# A helical binder on a cupin protein, round by round

The binder covers a mixed patch of its target: flexible loops, one stretch of them near the start of the chain, beside the exposed faces of several strands. The patch offers nonpolar side chains, a tyrosine, and both acidic and basic groups, so greasy contact and charge pairing are both possible. The target is a quercetin dioxygenase-like cupin family protein from Williamsia, and the sequence shown may be only one domain of it. The structures are models, and every effect on binding described here comes from a computed score of the interface, not from an experiment.

Target sequence: MHIVRSSIDTAKGPKDWFTGDVYIDAVAAAPAPSRVSANLVHFMPGARTHWHRHALSQSVFVTEGVGLCQRRGGPVEVIRPGDRVLFEANEEHWHGAAPTRLMVHLAINEADDDNAAVEWLSPVTDDEYNQA

Starting binder sequence: MKEDIEIGESLLKKFEENKGNPLFARVIARLLRKQYRKFKEKGYYKKPEAKAVYKKIKALLESIS

Modelled complex:
Amino acid sequence: MHIVRSSIDTAKGPKDWFTGDVYIDAVAAAPAPSRVSANLVHFMPGARTHWHRHALSQSVFVTEGVGLCQRRGGPVEVIRPGDRVLFEANEEHWHGAAPTRLMVHLAINEADDDNAAVEWLSPVTDDEYNQA
Amino acid sequence: MKEDIEIGESLLKKFEENKGNPLFARVIARLLRKQYRKFKEKGYYKKPEAKAVYKKIKALLESIS
């Protein structure tokens, strides 16, 4: 049993993967043979991921604020506290905060043995983002 | 240490920009409390490079407590 008292290791999301200001707290990083990781991700208003995809699925659970998400080829969807989103394996998508609202979500990821955990793609343009 | 200072400065700026919205201010303040604990735990309050940011975070948190 390992108790980590209230995490103090907040990281800032890099510009290569995020537009706007994003702050990330590690929640879980299970040791081998487990491959589960979880992060609490804080998106400032207007901030979002780049387009990306996972080799396995990603689950997102919204805890605060108002978020947006979109799969490639689909509409921009609004997500609110209590909503759960499953992004399927290899599904190109993005998620982030609404233009004037922050958003916080838990992200649960499952890693595999190679670099196929996440493939980061192009930034989400203002035109794409503002379709909501 | 350098990254921790930059995160602290970024959060202070975001708090100022969002202090007019109580929910946003509360979320950002929660992150600032974590930065404050990190600065204390790592002894940054004794370091010239971090001392100014440490004092700003401390003063802000005291003003909203």
């Amino acid at each position: 049993m390992h108790i980590v008292r209230s995490s103090i290791d907040t990281a800032k999301g890099p510009k290569d993967w995020f537009t706007g200001d994003v702050y990330i707290d590690a929640v879980a990083a299970a040791p081998a043979p487990s491959r589960v990781s979880a992060n609490l991700v804080h998106f400032m208003p207007g901030a979002r991921t780049h387009w990306h995809r996972h080799a396995l699925s990603q689950s997102v659970f919204v805890t605060e604020g108002v978020g947006l998400c979109q799969r490639r080829g689909g509409p921009v969807e609004v997500i609110r506290p209590g909503d759960r989103v499953l992004f399927e394996a290899n599904e190109e998508h993005w998620h982030g905060a609404a233009p004037t609202r922050l958003m916080v979500h838990l992200a649960i990821n499952e890693a595999d043995d190679d670099n196929a955990a996440v493939e980061w793609l192009s930034p989400v343009t203002d035109d794409e983002y503002n379709q909501a | 240490m350098k990254e921790d200072i930059e995160i602290g400065e970024s959060l202070l700026k975001k708090f100022e920009e969002n202090k007019g919205n109580p929910l946003f201010a509360r979320v950002i303040a929660r992150l600032l409390r974590k930065q404050y604990r990190k600065f204390k735990e790592k002894g940054y309050y004794k370091k010239p490079e971090a001392k100014a940011v440490y004092k700003k975070i401390k003063a802000l948190l005291e003003s909203i407590s």

Two binder helices make the contact. In helix 1, Ile7 rested on the target's Ala11 and Lys12, Ser10 and Leu11 met its Tyr23, and Lys14 paired with its Asp21. In helix 2, Phe24, Val27, Ile28 and Leu31 supplied nonpolar contact, while Arg30, Lys34, Arg37 and Lys38 reached polar or charged partners. Each round below made one replacement in the best design so far.

Round 1. Asparagine 18 to glutamate, near the end of helix 1: probably a worse binder, by prediction, so the starting design stayed the best so far. Asn18 had only grazed the target's Pro45, and Glu18 made no lasting contact. Elsewhere, binder Lys14 lost its contact with Met44 and Phe24 its contact with Thr100, while Lys38 gained a salt bridge with Asp9. These mixed shifts do not clearly explain the result.

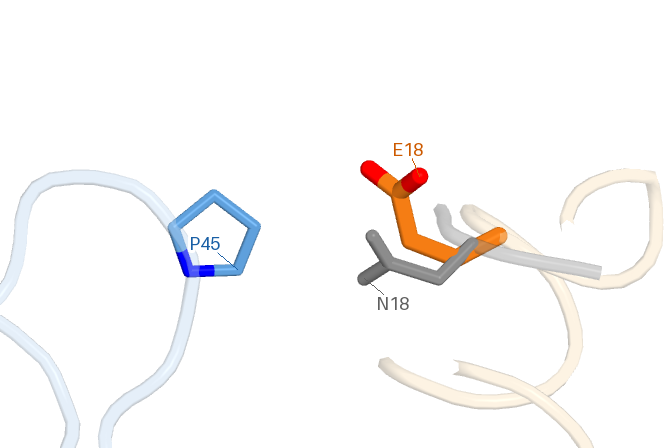
Asparagine 18 to glutamate, with the old side chain in gray, the new one in orange and the target's Pro45 in blue. Only one of the repeated predictions is pictured each time, with dashes for its possible hydrogen bonds; the description keeps to bonds found in a majority of the models.

Round 2. If this binder is edited by changing lysine 34 to arginine, in the middle of helix 2, it is predicted to bind the target less strongly. The starting design was kept. Lys34 had made a salt bridge with the target's Asp25 and a hydrogen bond to the backbone of Ser7. Arg34 kept the salt bridge but not the hydrogen bond. Both side chains are positive, so charge alone cannot account for the drop; the missing hydrogen bond may contribute.

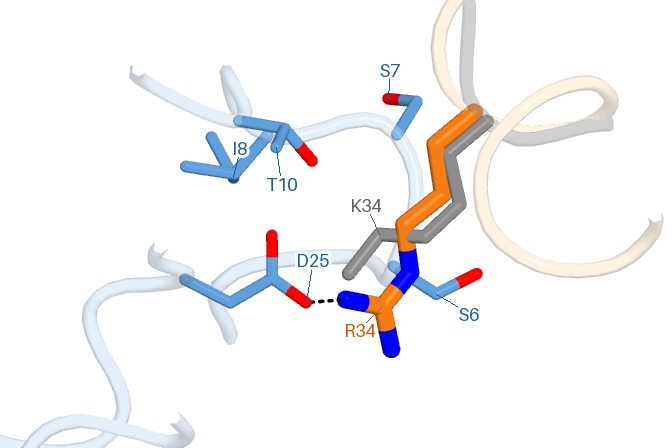
Lysine 34 to arginine, beside the target's Ser6, Ser7, Ile8, Thr10 and Asp25.

Round 3. When tryptophan replaced glutamine 35 in helix 2, the modelled complex with the target was weaker, and the best design so far did not change. Neither side chain had a lasting contact with the target. Nearby, Lys34 and Lys38 lost hydrogen bonds to the backbones of Ser7 and Ile8, though Lys38 gained a salt bridge with Asp9. The large aromatic ring may have disturbed its neighbors, but no contact of its own explains the result.

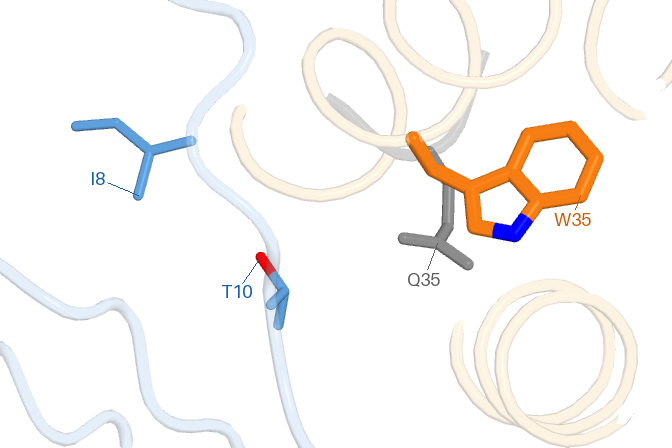
Glutamine 35 to tryptophan, with the target's Ile8 and Thr10.

Round 4. Isoleucine 28 to phenylalanine, on the target-facing side of helix 2: probably a much worse binder, by prediction. The starting design remained in place. Ile28 had rested against the target's Met44, and Phe28 did too, so the contact itself survived. What disappeared was the salt bridge between binder Arg30 and target Glu64, along with Phe24's contact with Thr100. Phenylalanine is bulkier, and the likeliest reading is that it fits this spot poorly.

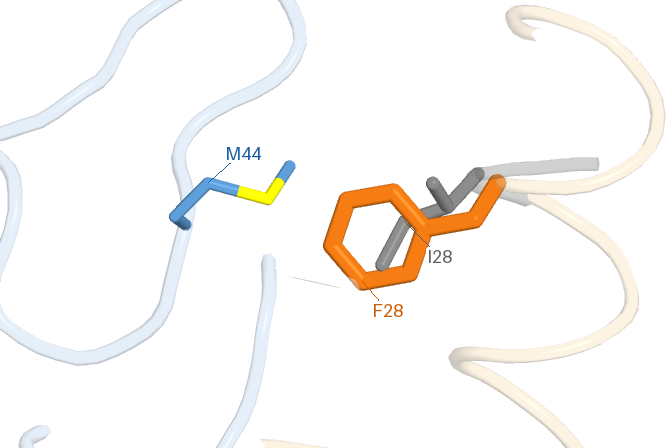
Isoleucine 28 to phenylalanine, against the target's Met44.

Round 5. If this binder is edited by changing lysine 34 to leucine, it is predicted to bind the target less strongly, and the starting design was kept again. Lysine's salt bridge with Asp25 and its hydrogen bond to the backbone of Ser7 both went, leaving Leu34 with only passing contact with Ser6, Ser7, Ile8, Thr10 and Asp25. Arg30 also switched its salt bridge from Glu64 to Asp25. A sizeable nonpolar side chain probably suits these largely polar surroundings badly.

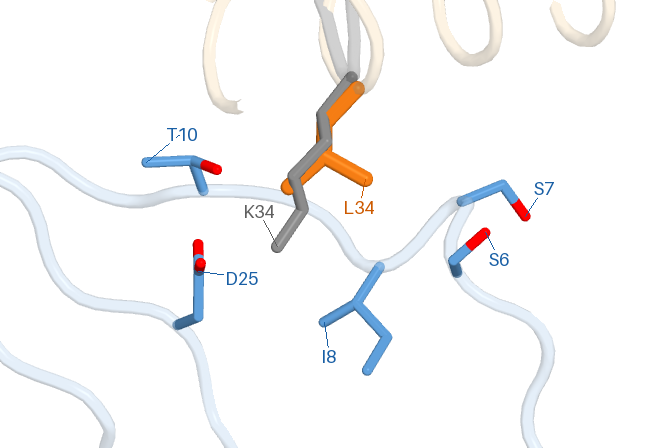
Lysine 34 to leucine, with the target's Ser6, Ser7, Ile8, Thr10 and Asp25.

Round 6. When lysine 14 in helix 1 was replaced by tyrosine, the complex with the target was predicted to be tighter, so this design was carried forward as the best so far. Lys14 had lain against Asp21 and Met44 and formed a salt bridge with Asp21. Tyr14 kept both neighbors and exchanged the salt bridge for a hydrogen bond to Asp21. An aromatic ring that also carries a hydroxyl plausibly serves this pair well, one neighbor being nonpolar and the other acidic. The gain came despite some lost contacts at Ser10 and Phe24.

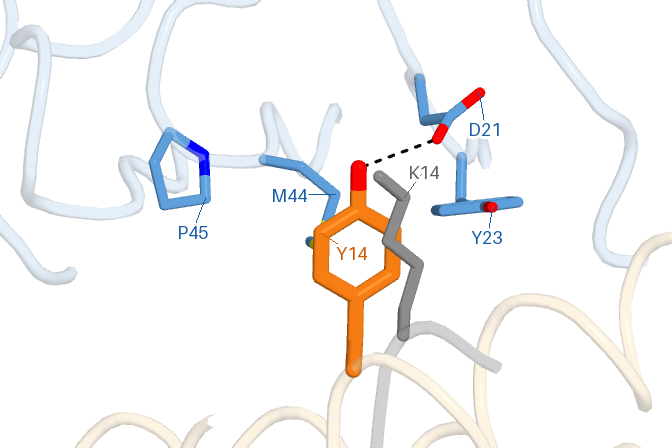
Lysine 14 to tyrosine, with the target's Asp21, Tyr23, Met44 and Pro45.

Round 7. Glutamate 3 to alanine, near the start of helix 1: probably a neutral change, by prediction, and the Tyr14 design was kept. Glu3 had hydrogen-bonded to the backbone of the target's Lys12; Ala3 made no lasting contact. Binder Arg37 also lost a hydrogen bond to Ser6, while Arg26 gained a salt bridge with Glu64. That gain may have offset the losses.

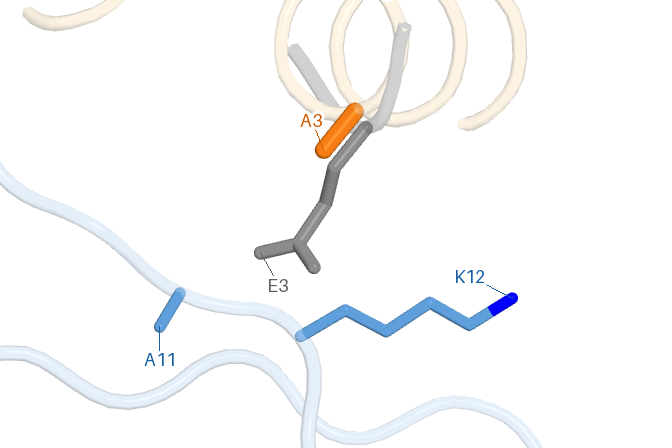
Glutamate 3 to alanine, near the target's Ala11 and Lys12.

Round 8. If this binder is edited by changing leucine 11 to serine, in helix 1, it is predicted to bind the target less strongly. The best design so far still carried Leu11. That leucine had rested on the target's Tyr23, and Ser11 had no lasting contact. Serine is small and polar, so it probably cannot replace the nonpolar contact with the tyrosine ring. A new salt bridge between Arg26 and Glu64 did not make up the difference.

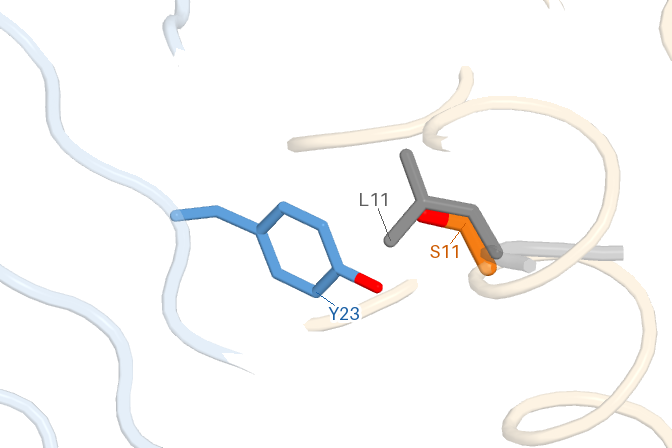
Leucine 11 to serine, facing the target's Tyr23.

Round 9. When aspartate replaced isoleucine 7 in helix 1, the modelled complex with the target was much weaker, and the replacement was not kept. Ile7 had covered the target's Ala11, Lys12 and Tyr23; Asp7 touched only Lys12. Binder Ser10 lost its hydrogen bond to Tyr23, and Ile28 came away from Met44. A short, charged side chain is probably a poor substitute for a nonpolar one here, even with a lysine close by.

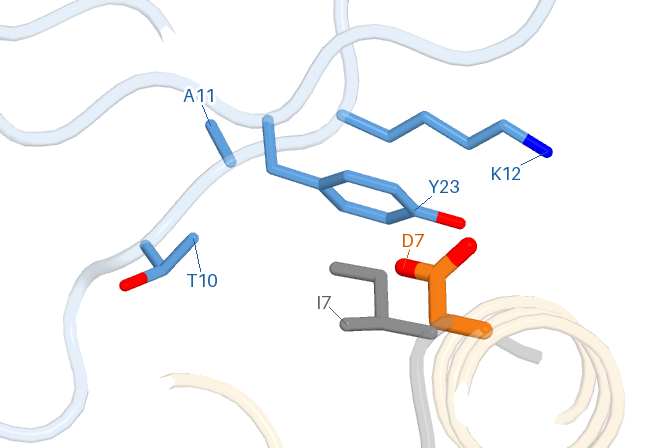
Isoleucine 7 to aspartate, with the target's Thr10, Ala11, Lys12 and Tyr23.

Round 10. Lysine 34 to alanine: probably a neutral change, by prediction, so the Tyr14 design stayed the best so far. In that design Lys34 held a salt bridge with Asp25. Ala34 gave it up and only brushed Ser7, Ile8 and Thr10. Meanwhile Arg26 gained a salt bridge with Glu64 and Lys38 one with Asp9, which may have compensated. Alanine is small, which may be why it was tolerated where leucine was not.

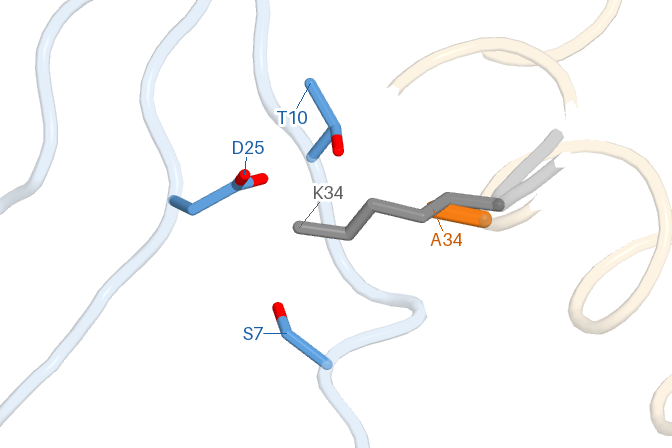
Lysine 34 to alanine, with the target's Ser7, Thr10 and Asp25.

Round 11. If this binder is edited by changing leucine 31 to histidine, in helix 2, it is predicted to bind the target much less strongly. The best design so far kept its leucine. Leu31 had lain against the target's His42, whereas the position of His31 could not be modelled reliably, so its contacts cannot be read. A more polar side chain probably suits this nonpolar role poorly.

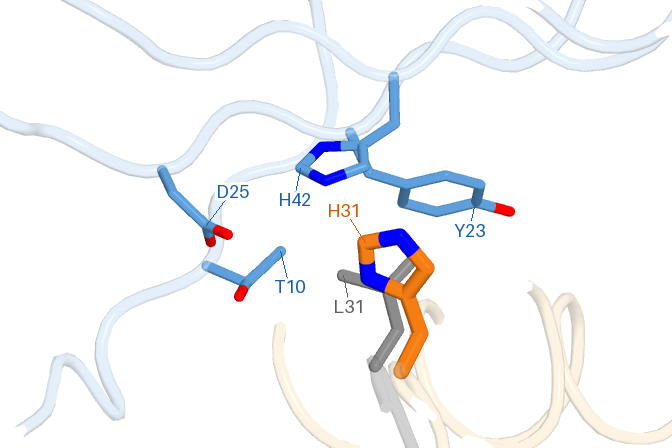
Leucine 31 to histidine, with the target's Thr10, Tyr23, Asp25 and His42.

Round 12. When leucine 23, at the start of helix 2, was replaced by glycine, the complex with the target was predicted to be no different, and the best design so far was unchanged. Leu23 had only skimmed the target's Glu64 and Gly65, and Gly23 made no lasting contact. There was little contact to lose, which fits the result.

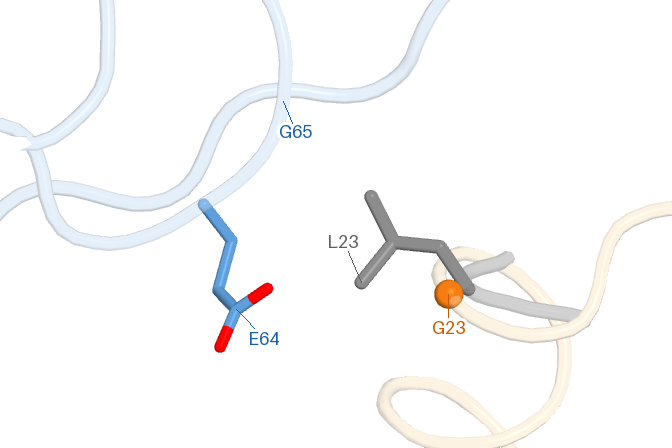
Leucine 23 to glycine, near the target's Glu64 and Gly65.

Round 13. Leucine 31 to valine: probably a worse binder, by prediction, and Leu31 was retained. Val31 still touched the target's His42, as leucine had, but binder Arg37 lost its contact with Ile8. Valine is nonpolar too, only smaller, so the side chain's size probably matters here as well as its polarity.

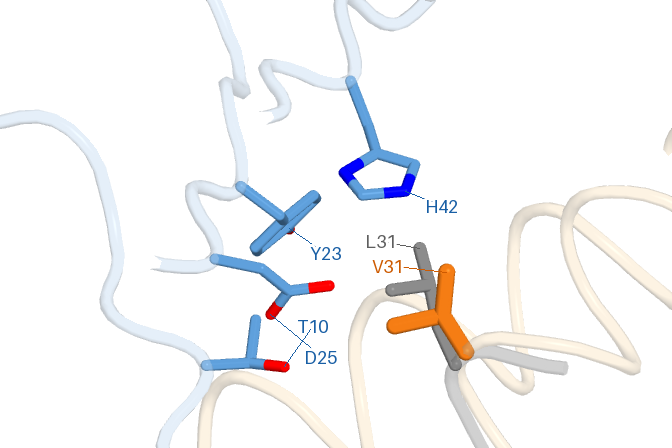
Leucine 31 to valine, with the target's Thr10, Tyr23, Asp25 and His42.

Round 14. If this binder is edited by changing glutamate 41 to alanine, in helix 2, it is predicted to bind the target just as strongly. The best design so far stayed as it was. Glu41 had rested on the target's Ile8, and Ala41 only grazed it. Ile8 is nonpolar and offers the glutamate's charge no partner, which may be why little was lost.

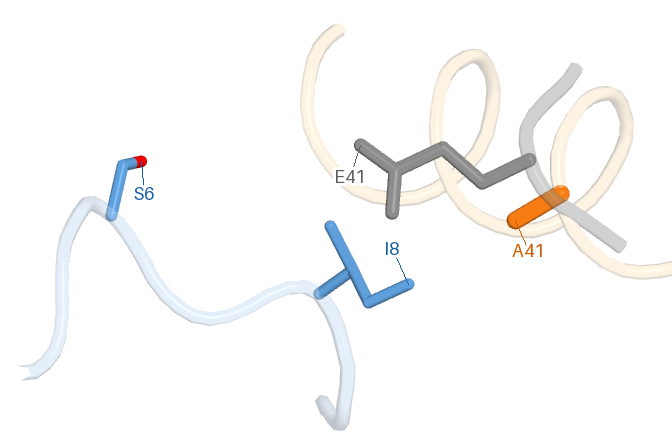
Glutamate 41 to alanine, with the target's Ser6 and Ile8.

Round 15. When glutamate replaced serine 10 in helix 1, the modelled complex with the target was tighter, and this design, with Tyr14 still present, became the best so far. Ser10 had hydrogen-bonded to the target's Tyr23. Glu10 kept that bond and added a salt bridge with Lys12, while binder Leu31 gained contact with Tyr23. Glu10 also sat close to Asp21, which is likewise negative, but the attraction to Lys12 probably outweighed that repulsion.

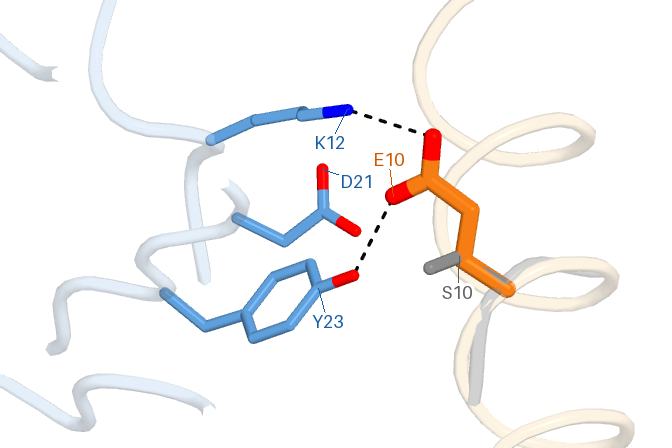
Serine 10 to glutamate, with the target's Lys12, Asp21 and Tyr23.

Round 16. Isoleucine 28 to methionine: probably a neutral change, by prediction, and the design with Glu10 and Tyr14 was kept. Both side chains rested on the target's Met44. Methionine is nonpolar, flexible and free of a bulky ring, which may explain why it was accepted where phenylalanine was not.

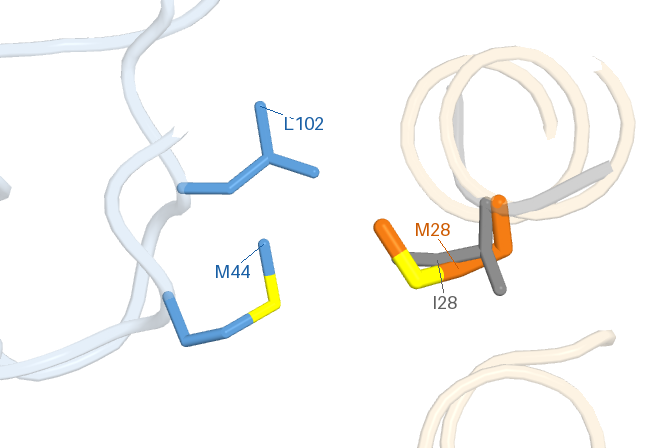
Isoleucine 28 to methionine, with the target's Met44 and Leu102.

Round 17. If this binder is edited by changing glutamate 6 to lysine, in helix 1, it is predicted to bind the target just as strongly, so the best design so far was again unchanged. Glu6 had no lasting contact with the target. Lys6 came near the target's Lys12, which has the same charge, yet any repulsion was apparently too weak to matter.

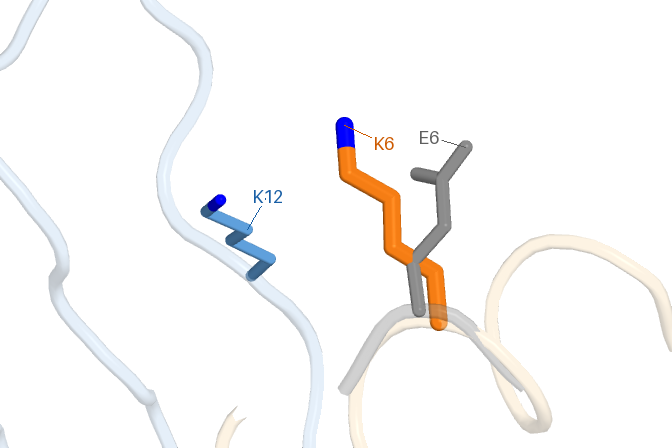
Glutamate 6 to lysine, near the target's Lys12.

The best design overall is therefore the one from round 15, which differs from the start by serine 10 to glutamate and lysine 14 to tyrosine. It is predicted to bind far better than the starting design.

Final binder sequence: MKEDIEIGEELLKYFEENKGNPLFARVIARLLRKQYRKFKEKGYYKKPEAKAVYKKIKALLESIS

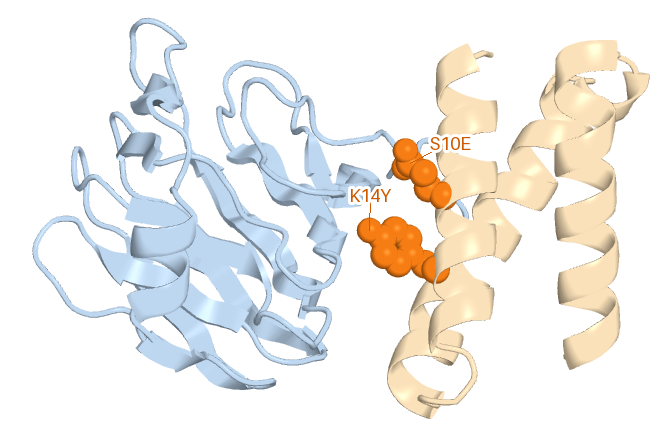
The whole final complex, with the target in pale blue, the binder in pale orange, and the side chains that differ from the start, Glu10 and Tyr14, as orange spheres.

What this target wants from a binder, as far as the predictions go, is a nonpolar core with well-placed polar groups beside it. The predictions favor isoleucine at binder position 7, over Ala11, Lys12 and Tyr23, and leucine at 11, against Tyr23. They favor leucine at 31, where both a smaller and a more polar side chain did worse. Position 28, on Met44, accepts isoleucine or methionine but not phenylalanine.

Among the polar positions, tyrosine at 14 is favored for meeting both Asp21 and Met44, and glutamate at 10 for pairing with Lys12 while holding Tyr23. Glutamate 10 was tried only with Tyr14 present, so its benefit without that partner is unknown. At position 34, lysine and alanine scored alike, but arginine and leucine did worse; the salt bridge with Asp25 therefore seems neither sufficient nor essential.

Positions 3, 6, 23 and 41 tolerated the one replacement each received, which leaves them open to changes made for other reasons. The predictions advise against glutamate at 18 and tryptophan at 35, though the contacts do not clearly say why. Phe24, Val27, Arg30, Arg37 and Lys38 also touch the target in the final model, but none was replaced, so their importance remains untested.